Scientist: The target is the Mth938-like domain-containing protein: MELVLDKPEGYLFIRRQADDSITVMDRTLRRSFILARRQLLEDWPITHAGQLDAALAAPIMALKPELVLLGTGPTQIFPSSDVLALFVDQGIGVEVMSNASAARTHGLLAAEGRQVVAAFILAEPSRPGE

The starting minibinder is: MTLEEFKKKYGIIFTYKIKGNLIKMLYAFEADDKEDPGDYDLEILRAKFPLSNPNPTEEEKVEAMLKMLEKAREVAKEIASQ

Modelled complex:
Amino acid sequence: MELVLDKPEGYLFIRRQADDSITVMDRTLRRSFILARRQLLEDWPITHAGQLDAALAAPIMALKPELVLLGTGPTQIFPSSDVLALFVDQGIGVEVMSNASAARTHGLLAAEGRQVVAAFILAEPSRPGE
Amino acid sequence: MTLEEFKKKYGIIFTYKIKGNLIKMLYAFEADDKEDPGDYDLEILRAKFPLSNPNPTEEEKVEAMLKMLEKAREVAKEIASQ
């Protein structure tokens, strides 16, 4: 039996997941982002899954993913059925889950060589003491 | 113990492929960050296990995969203790 730590090759890798941040390669991201196999899209202006609409989904659709992992924060929050239908109409699978689950699932699917897009929603940072 | 029981008990996320007598597995686990208890490092383990039987039964495959998962848990614990 051979057992080794995987060395990610040919794809961007999530190294760390926290409640308020996610680290992709050497970059710690504190705002929502979209992660494709070799692209990181950081200017995704969403802070809650309920905001997801056709305009916010467009950058994900443009990547032409086989499967989308939608991380909705600390818990699973389903976007509207109208928005989910946009993906289904294009033959795109969507799995909605917490950010923690999406990060682990992305790691496994990317390591298998799947063409997965992971979109992570991070809420606006709270003010200190609130 | 079945693979499903193992998944439930330990919360490990994994995938596998079997080609003939070769089992390949990927495991995702979180290593605790003792300095920041709410934060998680994500690690992927990759394993290969060639079975000696060229035409393994379903029982032989499941038994091998359970051994591979248990070994992955041992390695994950060792990484987390460092």

Where do they meet?

Colleague: Binder strand 3 pairs its backbone with target Glu2, Val4, Asp6, Arg15 and Gln17. Strands 1 and 2 face the target helix carrying Arg104, Leu108 and Glu112, while an acidic binder loop meets target Arg16. All structures and binding effects here are computed, not measured.

Scientist: Starting from that baseline, what about binder substitutions Ile13 to Arg and Gly38 to Phe in loops, with Ala47 to Arg and Lys48 to Arg in strand 3?

Colleague: Predicted binding is reduced. Ile13 originally touches target Arg104 and Leu108, and Ala47 touches target Leu3. Arginine may suit those surroundings poorly, but the variant has no reliable placement, and no substitution can be singled out.

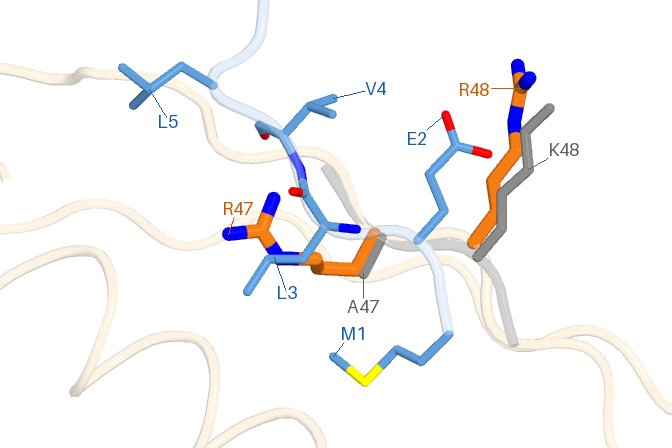
Ala47 to Arg and Lys48 to Arg, overlaid on the earlier pose, with old side chains gray, new ones orange and target Met1 through Leu5 blue. In every panel, a dashed line is a polar contact in that particular model; the discussion ignores those that don't recur across predictions.

Scientist: And Leu42 to Ile with Arg46 to Tyr, in strand 3?

Colleague: This is expected to be a weaker binder. In the baseline, Leu42 sits against target Ile14 and Ala103, and Arg46 forms a salt bridge with target Asp6. Tyrosine cannot supply that charge, though the new contacts are uncertain.

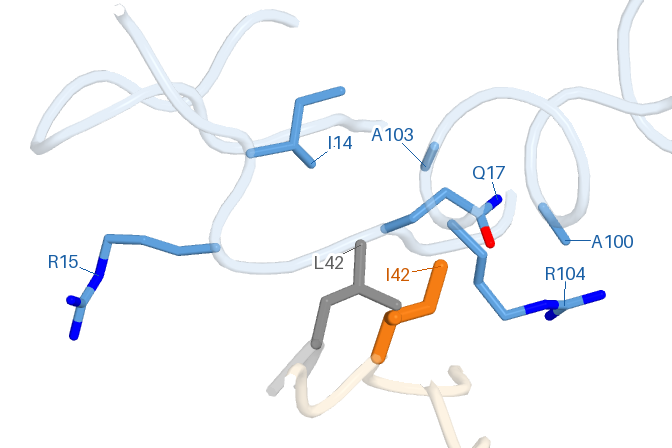
Leu42 to Ile near target Ile14, Arg15, Ala103 and Arg104.

Scientist: What does Thr15 to Phe do in strand 1?

Colleague: Predicted binding is essentially unchanged, so the baseline stays. A hydrogen bond to target Glu112 gives way to nonpolar contact with target Leu108, perhaps an even trade.

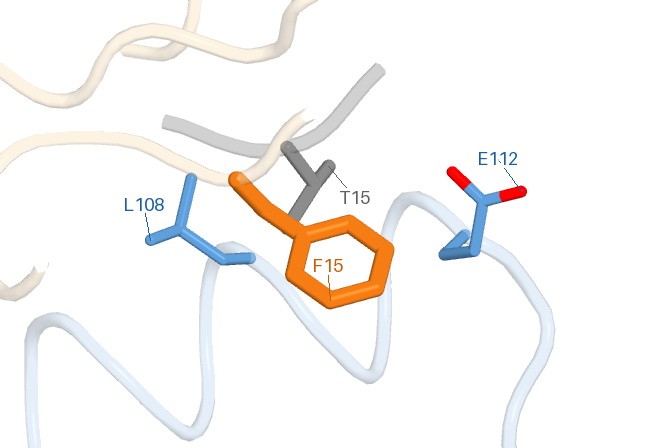
Thr15 to Phe beside target Leu108 and Glu112.

Scientist: How about Ala28 to Ile in strand 2?

Colleague: The modelled interface improves, and this becomes the baseline. Both side chains touch target Arg104 and Leu108, but the larger isoleucine probably fills the space against that helix more fully.

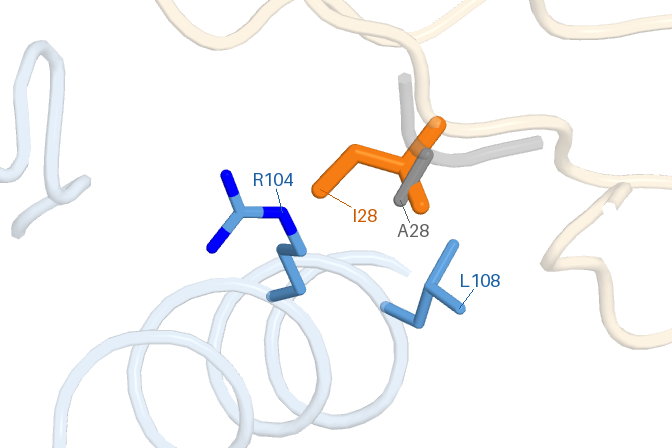
Ala28 to Ile beside target Arg104 and Leu108.

Scientist: Next door, Phe29 to Trp?

Colleague: That design is much less likely to bind, by the model. Phe29 rests on target Leu5. The bigger ring may not fit there, although its position cannot be established.

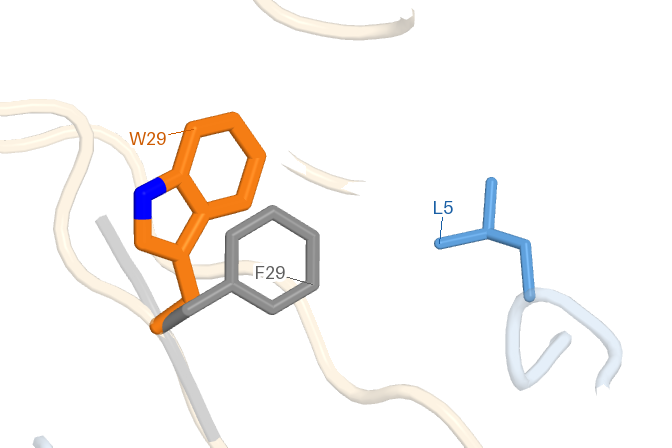
Phe29 to Trp near target Leu5.

Scientist: And Tyr27 to Trp, on the same strand?

Colleague: It is predicted to impair binding. Either ring only grazes target Leu108, and binder Tyr40 gains a backbone hydrogen bond, so the contacts do not explain the decline.

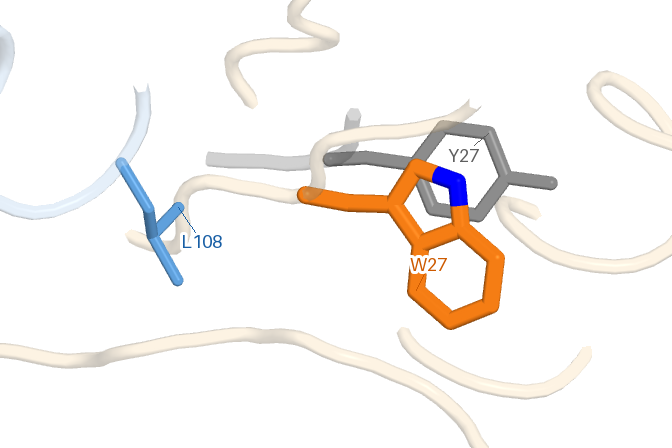
Tyr27 to Trp near target Leu108.

Scientist: What about Ile44 to Arg with Arg46 to Ala, in strand 3?

Colleague: The modelled interface deteriorates sharply. Backbone pairing survives, but position 44 leaves target Phe13 and Gly107, and position 46 loses its salt bridge to target Asp6. Backbone pairing alone seems insufficient, though either substitution could be responsible.

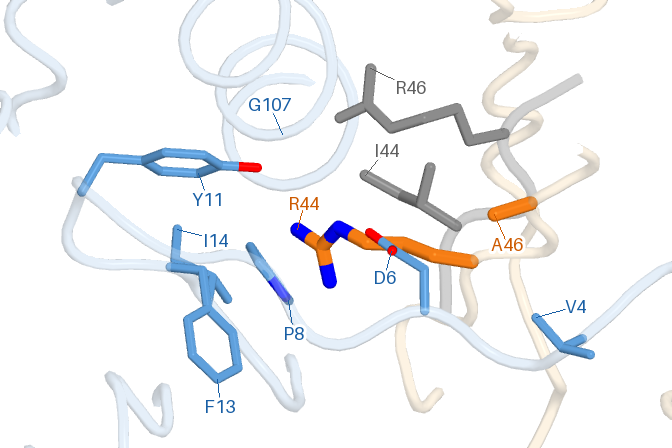
Ile44 to Arg and Arg46 to Ala near target Val4, Asp6, Phe13 and Gly107.

Scientist: Suppose we combine Arg46 to Phe and Lys48 to Leu?

Colleague: Predicted binding is greatly reduced, with no dependable arrangement of the complex. The original residues make backbone hydrogen bonds to target Val4 and Glu2. Removing the positive charge beside target Asp6 is again a possible cause.

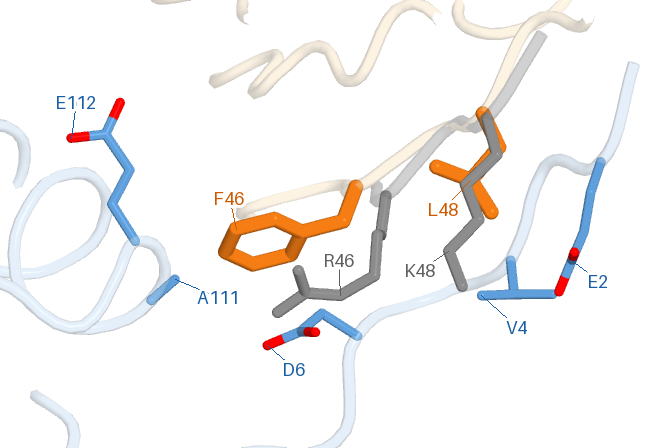
Arg46 to Phe and Lys48 to Leu, overlaid on the earlier pose near target Glu2, Val4 and Asp6.

Scientist: And Tyr27 to Phe with Ile44 to Trp?

Colleague: A weaker binder is expected. Position 27 loses its marginal touch on target Leu108. Trp44 retains target Phe13 and Gly107 but shifts its packing from target Asp6 to Pro8, so the extra bulk may fit less neatly.

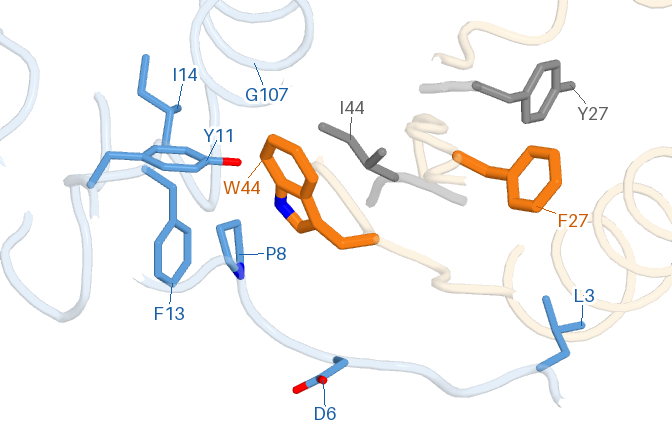
Ile44 to Trp and Tyr27 to Phe with target Leu3, Asp6, Pro8 and Phe13.

Scientist: What happens with Glu30 to Trp in strand 2?

Colleague: It is predicted to impair binding severely. Glu30 forms a salt bridge with target Arg104. The variant cannot be placed with confidence, plausibly because a bulky neutral ring replaces that charge partner.

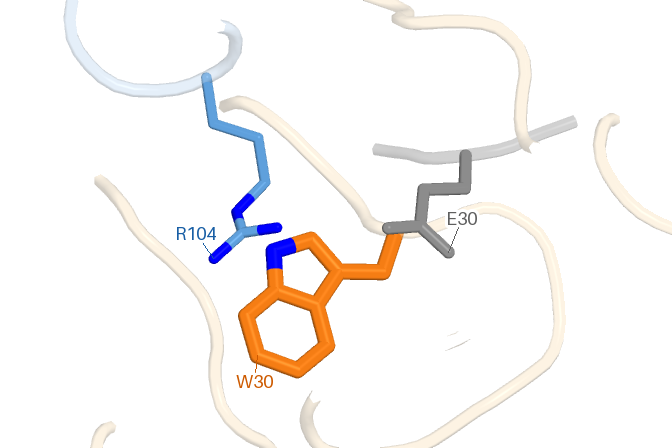
Glu30 to Trp beside target Arg104.

Scientist: And Asp33 to Ser, in the acidic loop?

Colleague: Predicted binding is improved, and Ser33 joins the baseline. A salt bridge to target Arg16 becomes a hydrogen bond, while binder Glu35 and Asp36 gain salt bridges to target Arg15. The small polar residue may let the loop arrange its other charges better.

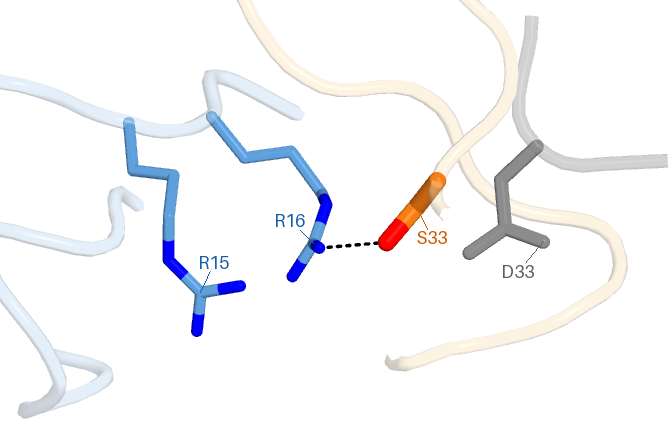
Asp33 to Ser near target Arg15 and Arg16, with the old binder overlaid on the new pose.

Scientist: What about Ile12 to Asn, in the loop before strand 1?

Colleague: This design is less likely to bind, by the model. Ile12 has no persistent contact, and asparagine only brushes target Ser101 and Arg104. Binder Met68 and Ala72 lose contact with target Leu3, so the effect may be indirect.

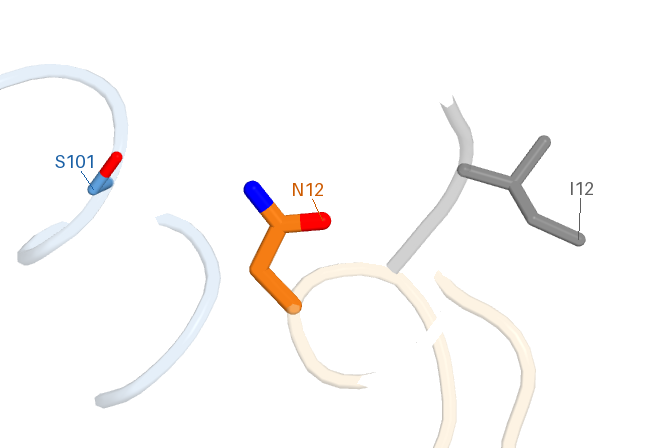
Ile12 to Asn near target Ser101, with the old binder overlaid on the new pose.

Scientist: How does Leu42 to Ile fare alone?

Colleague: It is expected to be a much weaker binder. The backbone bond to target Arg15 remains, but packing moves from target Arg15 and Arg104 to Ala103, and binder Asp36 loses its bridge to that same Arg15. Branching closer to the backbone may disturb the local fit.

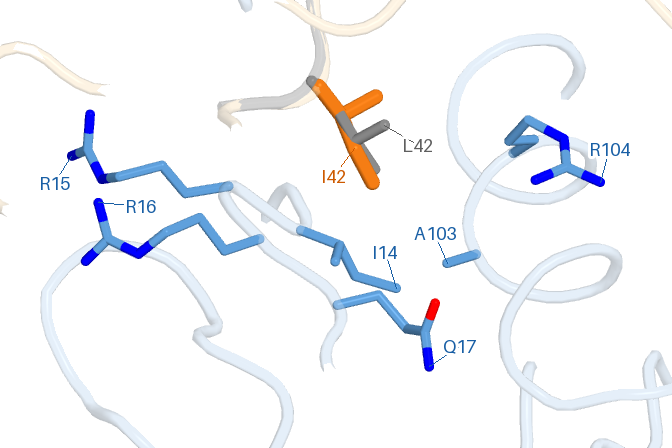
Leu42 to Ile among target Ile14, Arg15, Ala103 and Arg104.

Scientist: And Phe14 to Leu in strand 1, with Lys48 to Arg?

Colleague: The pair is predicted to improve binding, and both enter the baseline. Position 14 still only skims target Leu108. Arg48 restores the backbone bond to target Glu2, but lysine makes that bond in other designs, so the credit cannot be assigned.

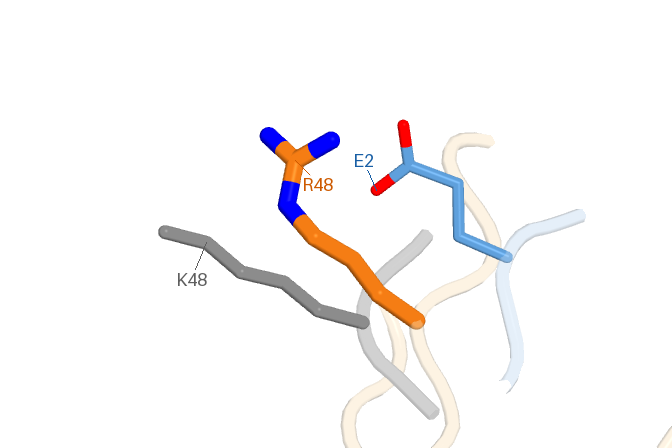
Lys48 to Arg beside target Glu2.

Scientist: What about Ile12 to Asn with Ile28 to Ala?

Colleague: The modelled interface deteriorates. Asn12 gains a hydrogen bond involving backbone with target Arg104, while binder Glu30 loses its salt bridge there. Ala28 still reaches target Arg104 and Leu108, presumably less snugly than isoleucine.

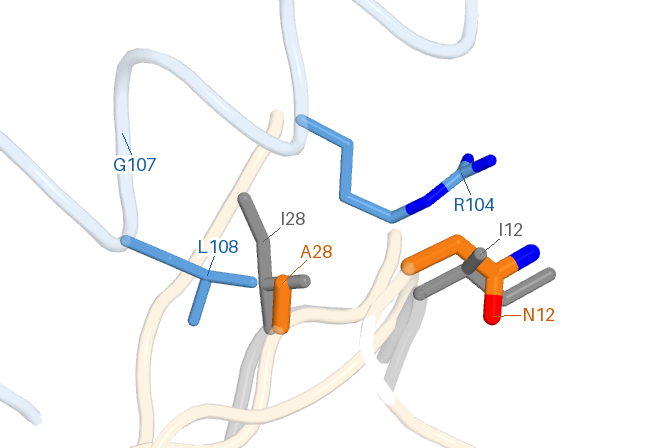
Ile28 to Ala and Ile12 to Asn near target Arg104, Gly107 and Leu108.

Scientist: And Leu42 to Lys?

Colleague: Predicted binding is greatly reduced, and no trustworthy pose emerges. Leu42 lies against target Ala103 and Arg104, so lysine would probably bury a positive charge beside another.

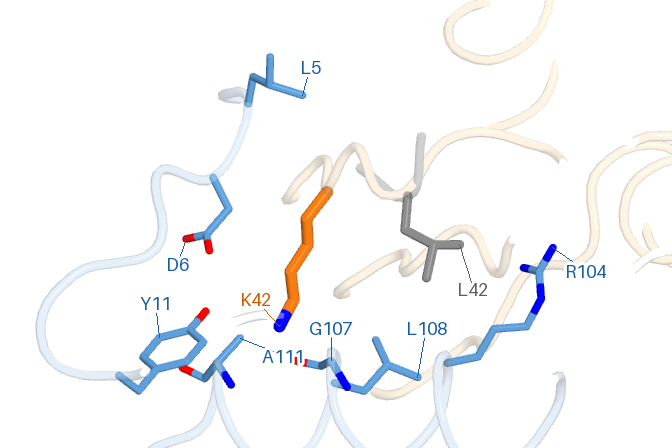
Leu42 to Lys, overlaid on the earlier pose, with target Arg104, Gly107 and Leu108.

Scientist: What follows from Leu14 to Phe, Ile28 to Val, Tyr40 to Pro and Glu43 to Tyr, across the strands?

Colleague: The design is far less likely to bind, by the model. Val28 keeps its helix contacts and Tyr43 settles against target Leu5, but position 40 loses its hydrogen bond to target Arg16. Proline lacks a backbone NH and may disrupt strand pairing, though its effect is not isolated.

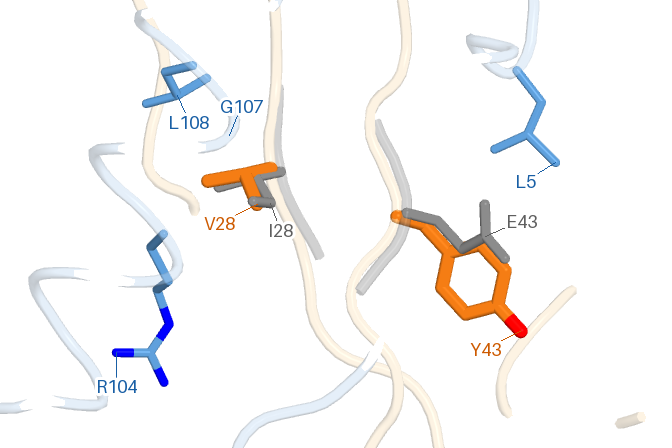
Ile28 to Val and Glu43 to Tyr with target Leu5, Arg104 and Leu108.

Scientist: And Ile12 to Asn and Asp39 to Ala in loops, with Arg48 to Lys and Phe49 to Leu in strand 3?

Colleague: This is expected to be a stronger binder, and all four carry forward. Their own contacts persist, including position 39 with target Arg16 and position 49 with target Met1, and so explain little. Elsewhere, binder Tyr40 pairs with the backbone of target Gln17, and binder Glu35 switches from target Arg15 to Arg16. That rearrangement may help, but no single substitution earns the credit.

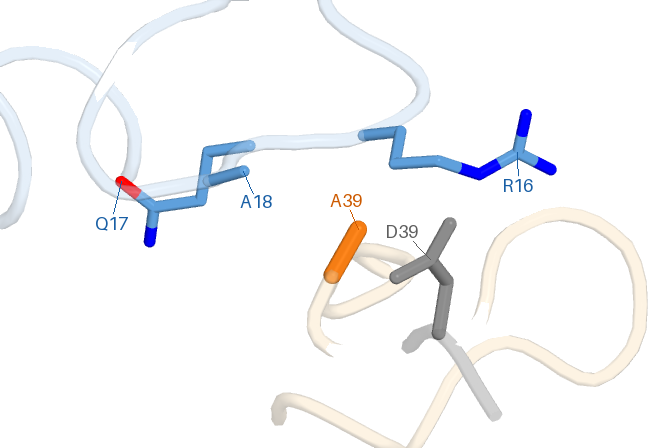
Asp39 to Ala near target Arg16, Gln17 and Ala18.

Scientist: Which design is best overall?

Colleague: That one, with a confidently modelled interface and predicted binding greatly improved over the start. It carries Asn12, Leu14, Ile28, Ser33, Ala39 and Leu49, and reads: MTLEEFKKKYGNILTYKIKGNLIKMLYIFEADSKEDPGAYDLEILRAKLPLSNPNPTEEEKVEAMLKMLEKAREVAKEIASQ

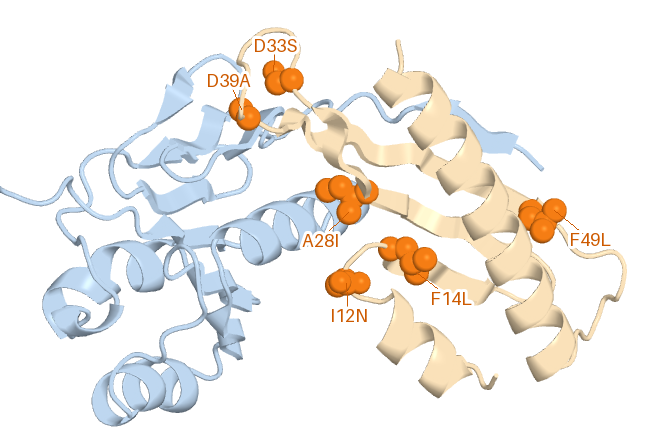
The final complex, with the target pale blue, the binder pale orange and side chains that differ from the start as orange spheres.

Scientist: So what does this target want from a binder?

Colleague: The predictions favor backbone pairing along binder residues 40 to 48, supported by closely fitting aliphatic side chains. These are Leu42 against target Ile14 and Ala103, Ile44 against target Gly107, and Ile28 against target Arg104 and Leu108.

They also favor complementary charges, with binder Glu30 facing target Arg104 and binder Arg46 facing target Asp6, although the evidence for positions 44 and 46 comes only from combined substitutions. Near target Arg16, they prefer a small polar Ser33 among acidic neighbors.

They argue against tryptophan at binder positions 27, 29 and 30, isoleucine or lysine at 42, and possibly proline in the pairing strand. Shape appears to matter as much as hydrophobicity, since even exchanging leucine for its isomer can sharply reduce predicted binding.